# Substitutions in a minibinder against a glyoxalase-superfamily protein

The target is a putative 3-demethylubiquinone-9 3-methyltransferase from Hyphomicrobiales.

Target sequence: MPKPTPCLWFNHDAEAAARFYCSIFEDGEMLHPKEPKPEGGHSPVMVRWRMNGQDVLGLNGGPKFPQNESFSFFIEVQDQEELDHYWNALLADGGQESMCGWLKDRYGVSWQVIPKQLGGLVGNENPVIAKAATEAMFKMRKIIIADLEAAAANAQ

Starting binder: SDEERRRRRRRRRREEIALLLFMHFPRQLMIVNREIQEEAKDDGDDDEEKTEKEMDKAIEELTDEFLDLLEEEEELEELEDDDDQ

All structures here are predicted, and the binding outcomes are computed from them rather than measured.

## Mutant 1

Binder M30, in the first helix, lies against target W102, and binder T63, in the second, meets target K131, T134 and E135. Does predicted binding go down with M30W and T63Q?

Yes, sharply, and the starting binder remains the working design. The mutant has no reliable modelled placement. Both side chains grow, so crowding is plausible, though either could be responsible.

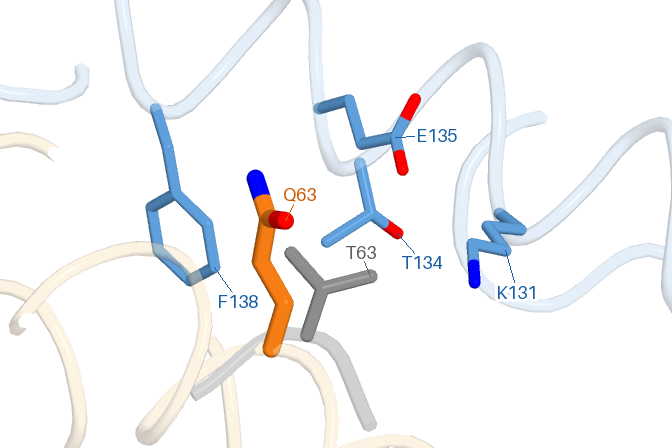
T63Q beside target K131, T134, E135 and F138, with the old side chain gray, the new one orange and target residues blue. These views use one predicted model apiece and draw its polar contacts as dashes; some don't hold up in repeat predictions, and the text doesn't count them.

## Mutant 2

Binder E60 only grazes target E135, next to T63's contacts. Could E60K with T63V give a tighter predicted hold?

No, a looser one, so neither is kept. K60 finds no lasting partner, V63 trades target K131 for F138, and binder I59 loses target E135 and K139. Threonine's hydroxyl may suit this partly charged patch better than valine's methyl.

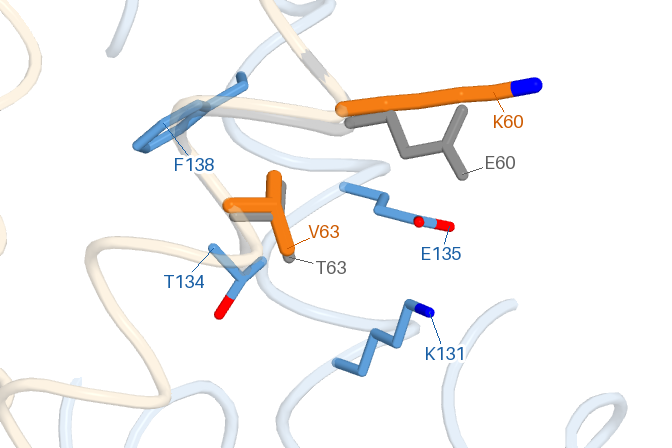
T63V and E60K with target K131, T134, E135 and F138.

## Mutant 3

Binder E15 rests on target G119, and binder L62 brushes target F138. What would you expect from E15A and L62M?

Expect roughly unchanged binding; the working design stays. A15 still meets G119, suggesting that this contact needs no charge. M62 sits more fully against F138, without a net benefit.

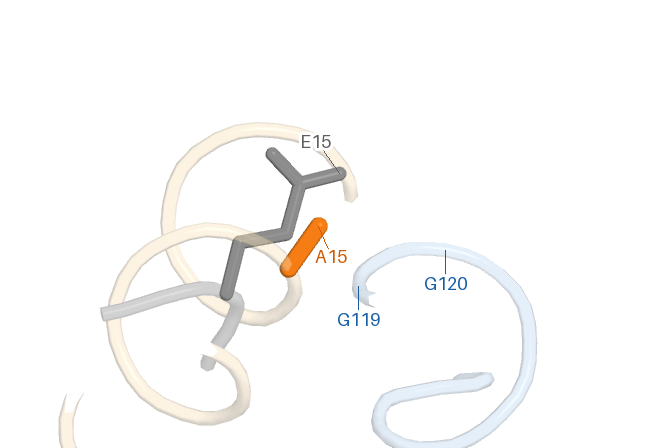
E15A near target G119 and G120.

## Mutant 4

Binder D56 is at the edge of target K139, while binder L67 leans on target A130 and K131. Could D56L and L67A cost some grip?

Yes, the predicted grip loosens, and both are dropped. L56 remains marginal, and A67 loses steady contact. Alanine is probably too short to cover that helical surface, although removing an acid near K139 could also matter.

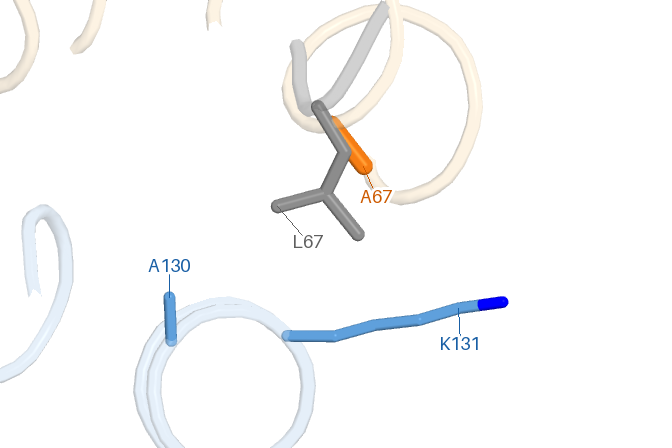
L67A beside target A130 and K131.

## Mutant 5

Binder L70 skims target V122 and G123, E15 meets target G119, and T63 meets target K131, T134 and E135. Are E15P, T63V and L70M together predicted to enhance affinity, reduce it or leave it alone?

They reduce it greatly and are discarded. P15 shifts to target G120, V63 again exchanges K131 for F138, and M70 makes no stable contact. Proline cannot donate a backbone hydrogen bond and may distort the first helix.

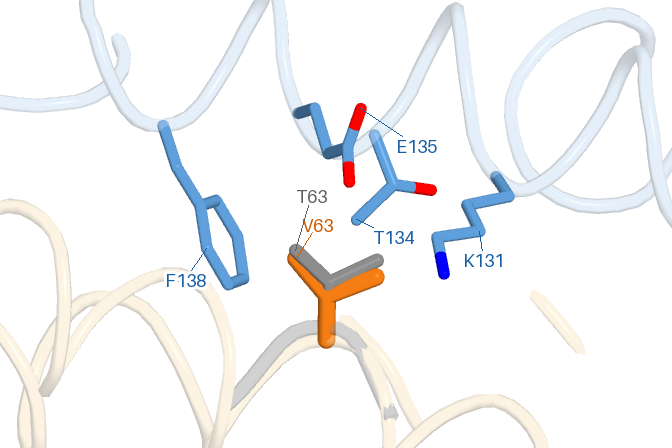
T63V among target K131, T134, E135 and F138.

## Mutant 6

Binder F25 lies against target F138, and E60 lightly touches target E135. Is modelled binding lower after F25Y and E60Q?

Yes, it falls, and the working design stands. Y25 keeps F138, but Q60 disengages, binder F22 loses target M137, and binder I59 loses E135. The added hydroxyl may fit this nonpolar area poorly, though its effect is not isolated.

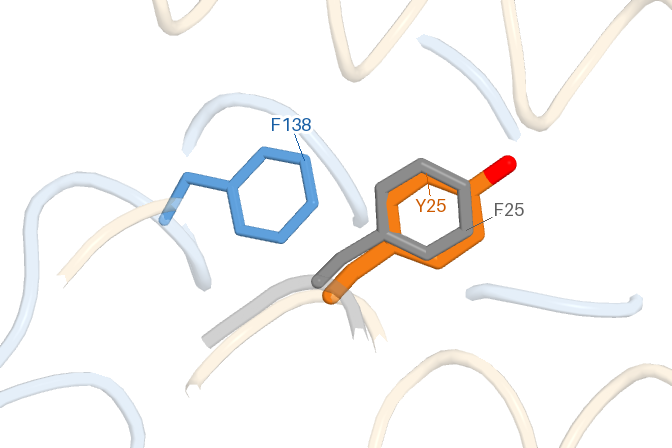
F25Y against target F138.

## Mutant 7

Binder R14 hydrogen-bonds to the backbone of target G123 and N124 and rests on E125; binder M30 covers target W102. Could R14S and M30R tighten the modelled hold?

No, it is far looser, and neither is retained. The prediction settles on no dependable arrangement. Serine presumably cannot match arginine's reach, while R30 puts a charge where a nonpolar side chain served.

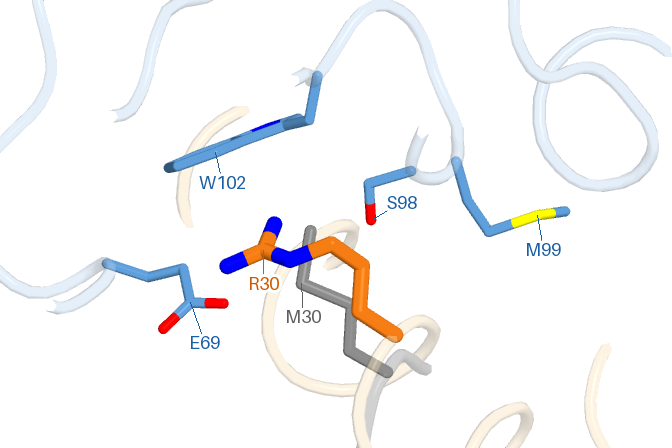
M30R with target E69, S98, M99 and W102.

## Mutant 8

Binder L19 has no regular partner, M23 grazes target W102 and Q112, and M30 contacts W102. What should we expect of L19V, M23S and M30I?

Weaker binding, most likely, so they are set aside. V19 reaches target F74, S23 stays peripheral, and I30 adds target M99, while binder F22 swaps target L118 for V122. These contacts do not explain the decline, though valine and serine generally favor helices less than the residues they replace.

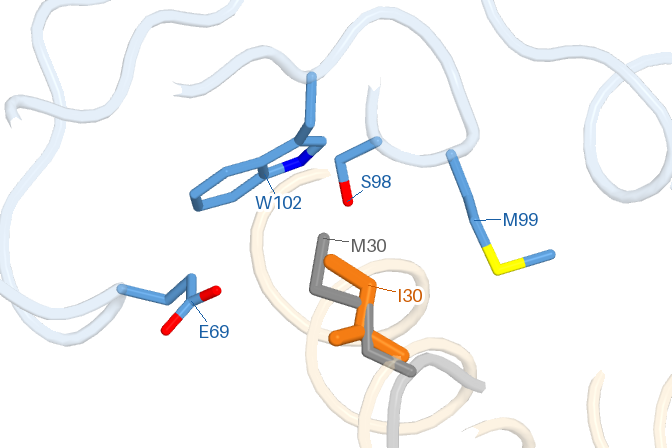
M30I near target E69, S98, M99 and W102.

## Mutant 9

Binder R14 bonds to the backbone of target G123 and N124, and M23 sits at the fringe of target W102 and Q112. Could R14A and M23I weaken the predicted grip?

Yes, severely, and the pair is rejected. A14 loses steady contact, I23 meets target F74, and binder P26 leaves W102. Losing arginine's hydrogen bonds is the likelier cause, since alanine's side chain can form none.

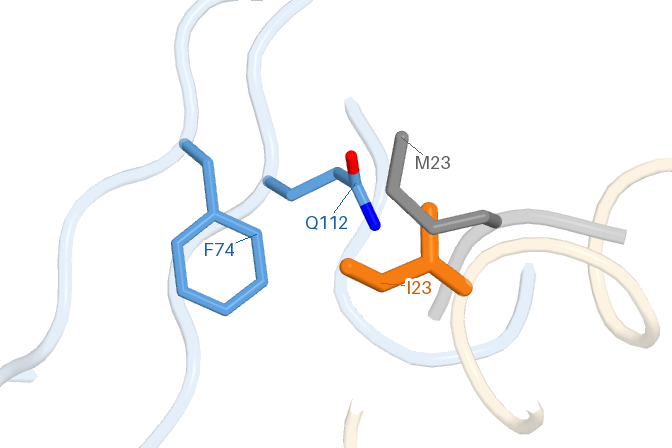
M23I beside target F74 and Q112.

## Mutant 10

Binder F25 contacts target F138, and L70 brushes target V122 and G123. How would you categorise the predicted effect of F25M with L70S?

Strongly affinity-reducing, so the working design is unchanged. M25 still touches F138, while S70 has no steady partner. Methionine may be a poor stand-in for an aromatic ring, and leucine may support the binder's helix more than its faint contacts suggest.

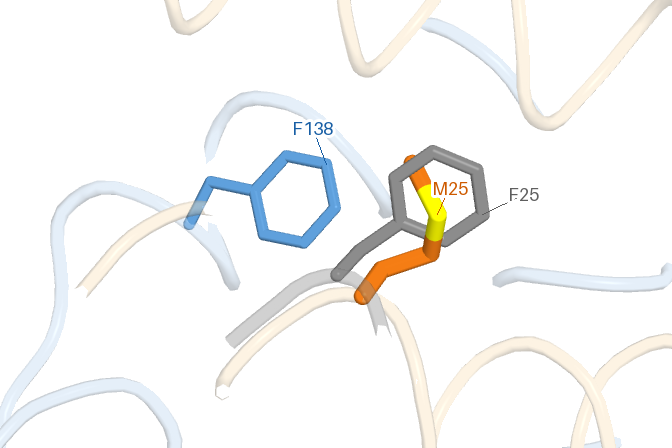
F25M against target F138.

## Mutant 11

Binder R27 hydrogen-bonds to the backbone of target E69 and lies on W102. Binder E60 and L70 skirt target E135 and V122/G123, respectively. Does computed binding drop with R27Q, E60W and L70E?

Yes, steeply, and this combination is abandoned. No trustworthy complex emerges, so blame is hard to assign. Position 70 has now been changed in several heavy losses, hinting that leucine matters there.

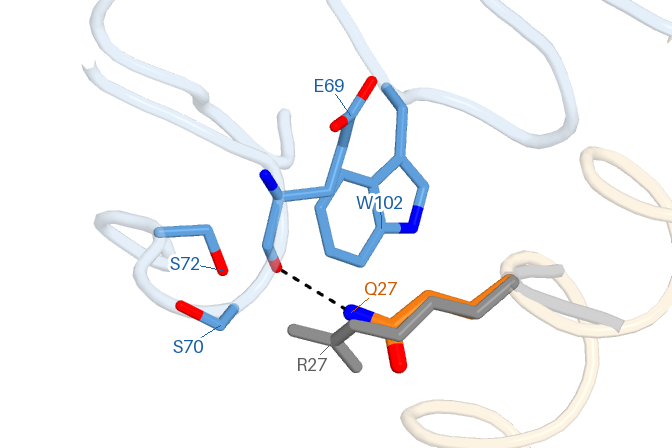
R27Q with target E69, S70, S72 and W102.

## Mutant 12

Binder P26 sits on target C100 and W102, beside R27 with its W102 contact and its bond to target E69. Could P26S and R27Q give a tighter hold?

Yes, the predicted hold tightens, and this becomes the working design. S26 keeps C100 and hydrogen-bonds to W102; Q27 keeps W102 but lacks the E69 bond. Binder A18 gains target V122, and binder M30 gains target M99. Removing a mid-helix proline may let the helix seat better, although the pair shares the credit. Q27 evidently can be tolerated, which points toward the other substitutions in mutant 11.

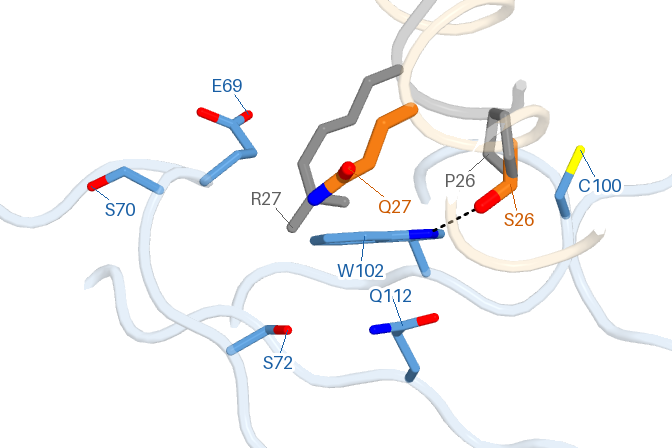
P26S and R27Q among target E69, S70, S72, C100, W102 and Q112.

## Mutant 13

Binder F25 meets target F138, I59 spans target F138 and K139, and E60 grazes target E135. What would you expect from F25K, I59Y and E60M?

Expect weaker binding; none is carried forward. K25 and Y59 keep the old partners, and M60 has none. Lysine probably makes a poorer neighbor for F138 than phenylalanine, though every mutant altering E60 has also declined.

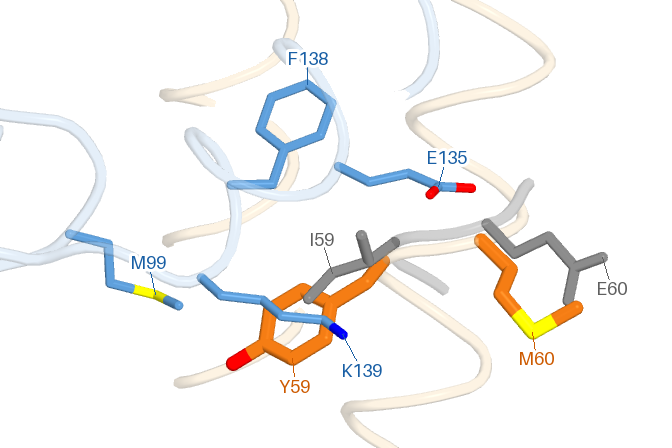
I59Y and E60M with target M99, E135, F138 and K139.

## Mutant 14

Binder R14 bonds to the backbone of target G123 and N124, I59 touches target F138 and K139, and D64 forms a salt bridge with target K131. Could R14K, I59Y and D64A cost some grip?

Yes, the modelled grip loosens, so the working design stays. Y59 retains its partners, A64 loses the salt bridge, and K14 only skims its site. Positive charge alone seems insufficient at 14, where arginine's forked tip offers hydrogen-bonding geometry that lysine lacks.

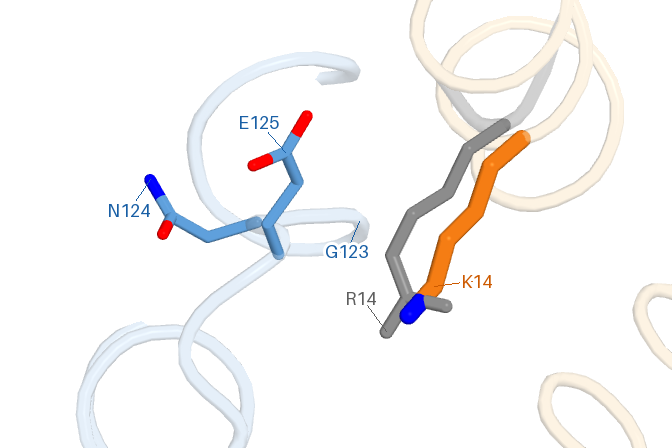
R14K near target G123, N124 and E125.

## Mutant 15

Binder F22 contacts target C100, I114, L118 and M137; M23 now meets target F74; and F66 rests on target V122 and T134. Where do F22M, M23I and F66Y fall: enhancing, reducing or neutral for predicted affinity?

Enhancing, and all are adopted. M22 lies against target V122, T134, M137 and F138, and I23 touches F74 and Q112. Y66 keeps its packing and hydrogen-bonds to the V122 backbone, although binder S26 loses its bond to target W102. Methionine's flexibility and tyrosine's hydroxyl may both help, but neither is tested alone. With I23 tolerated here, R14A looks more responsible for mutant 9's loss.

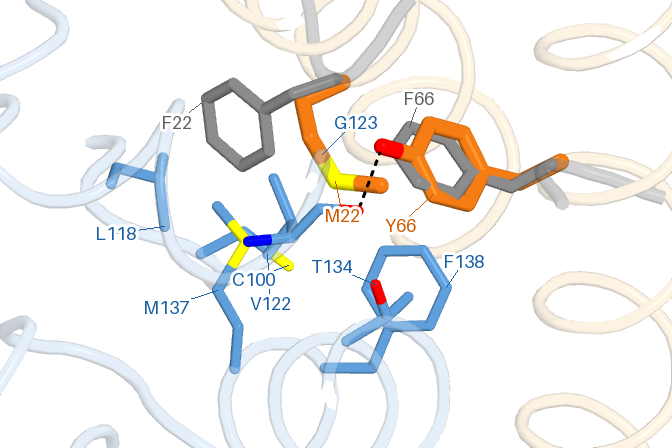
F22M and F66Y with target C100, L118, V122, G123, T134, M137 and F138.

## What the target wants

Mutant 15 is the best design overall, carrying F22M, M23I, P26S, R27Q and F66Y.

Final binder: SDEERRRRRRRRRREEIALLLMIHFSQQLMIVNREIQEEAKDDGDDDEEKTEKEMDKAIEELTDEYLDLLEEEEELEELEDDDDQ

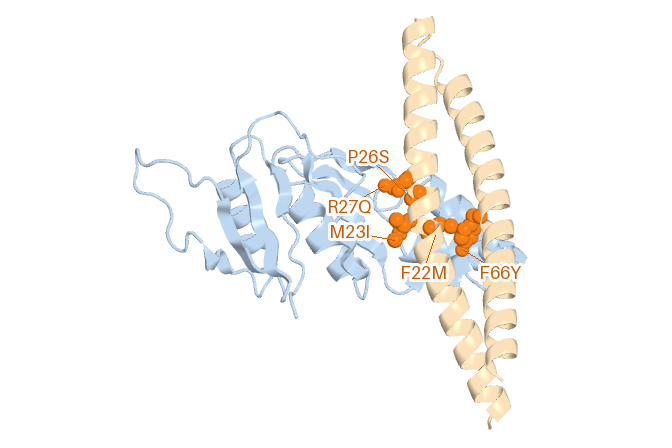
The final complex, with the target pale blue, the binder pale orange and side chains that differ from the start as orange spheres.

On the binder's first helix, the predictions favor arginine at 14 for the target's G123/N124 backbone, followed by a largely nonpolar face. That face has methionine at 22 near target M137, isoleucine at 23 on target F74, phenylalanine at 25 and leucine at 29 on target F138, and methionine at 30 over target M99 and W102. Serine and glutamine suit 26 and 27, with Q27 bonding to the target's E69 backbone in the final model.

On the second helix, they favor isoleucine at 59 and threonine at 63 along the target's K131–K139 stretch, aspartate at 64 opposite target K131, tyrosine at 66 by target V122, and leucine at 67 on target A130.

Because substitutions always came in groups, these preferences are inferences. The predictions argue against proline within the first helix, replacing R14 or F25, bulk or charge at 30, and shortening L67. They also discourage changing E60 or L70, however slight their contact with the target appears.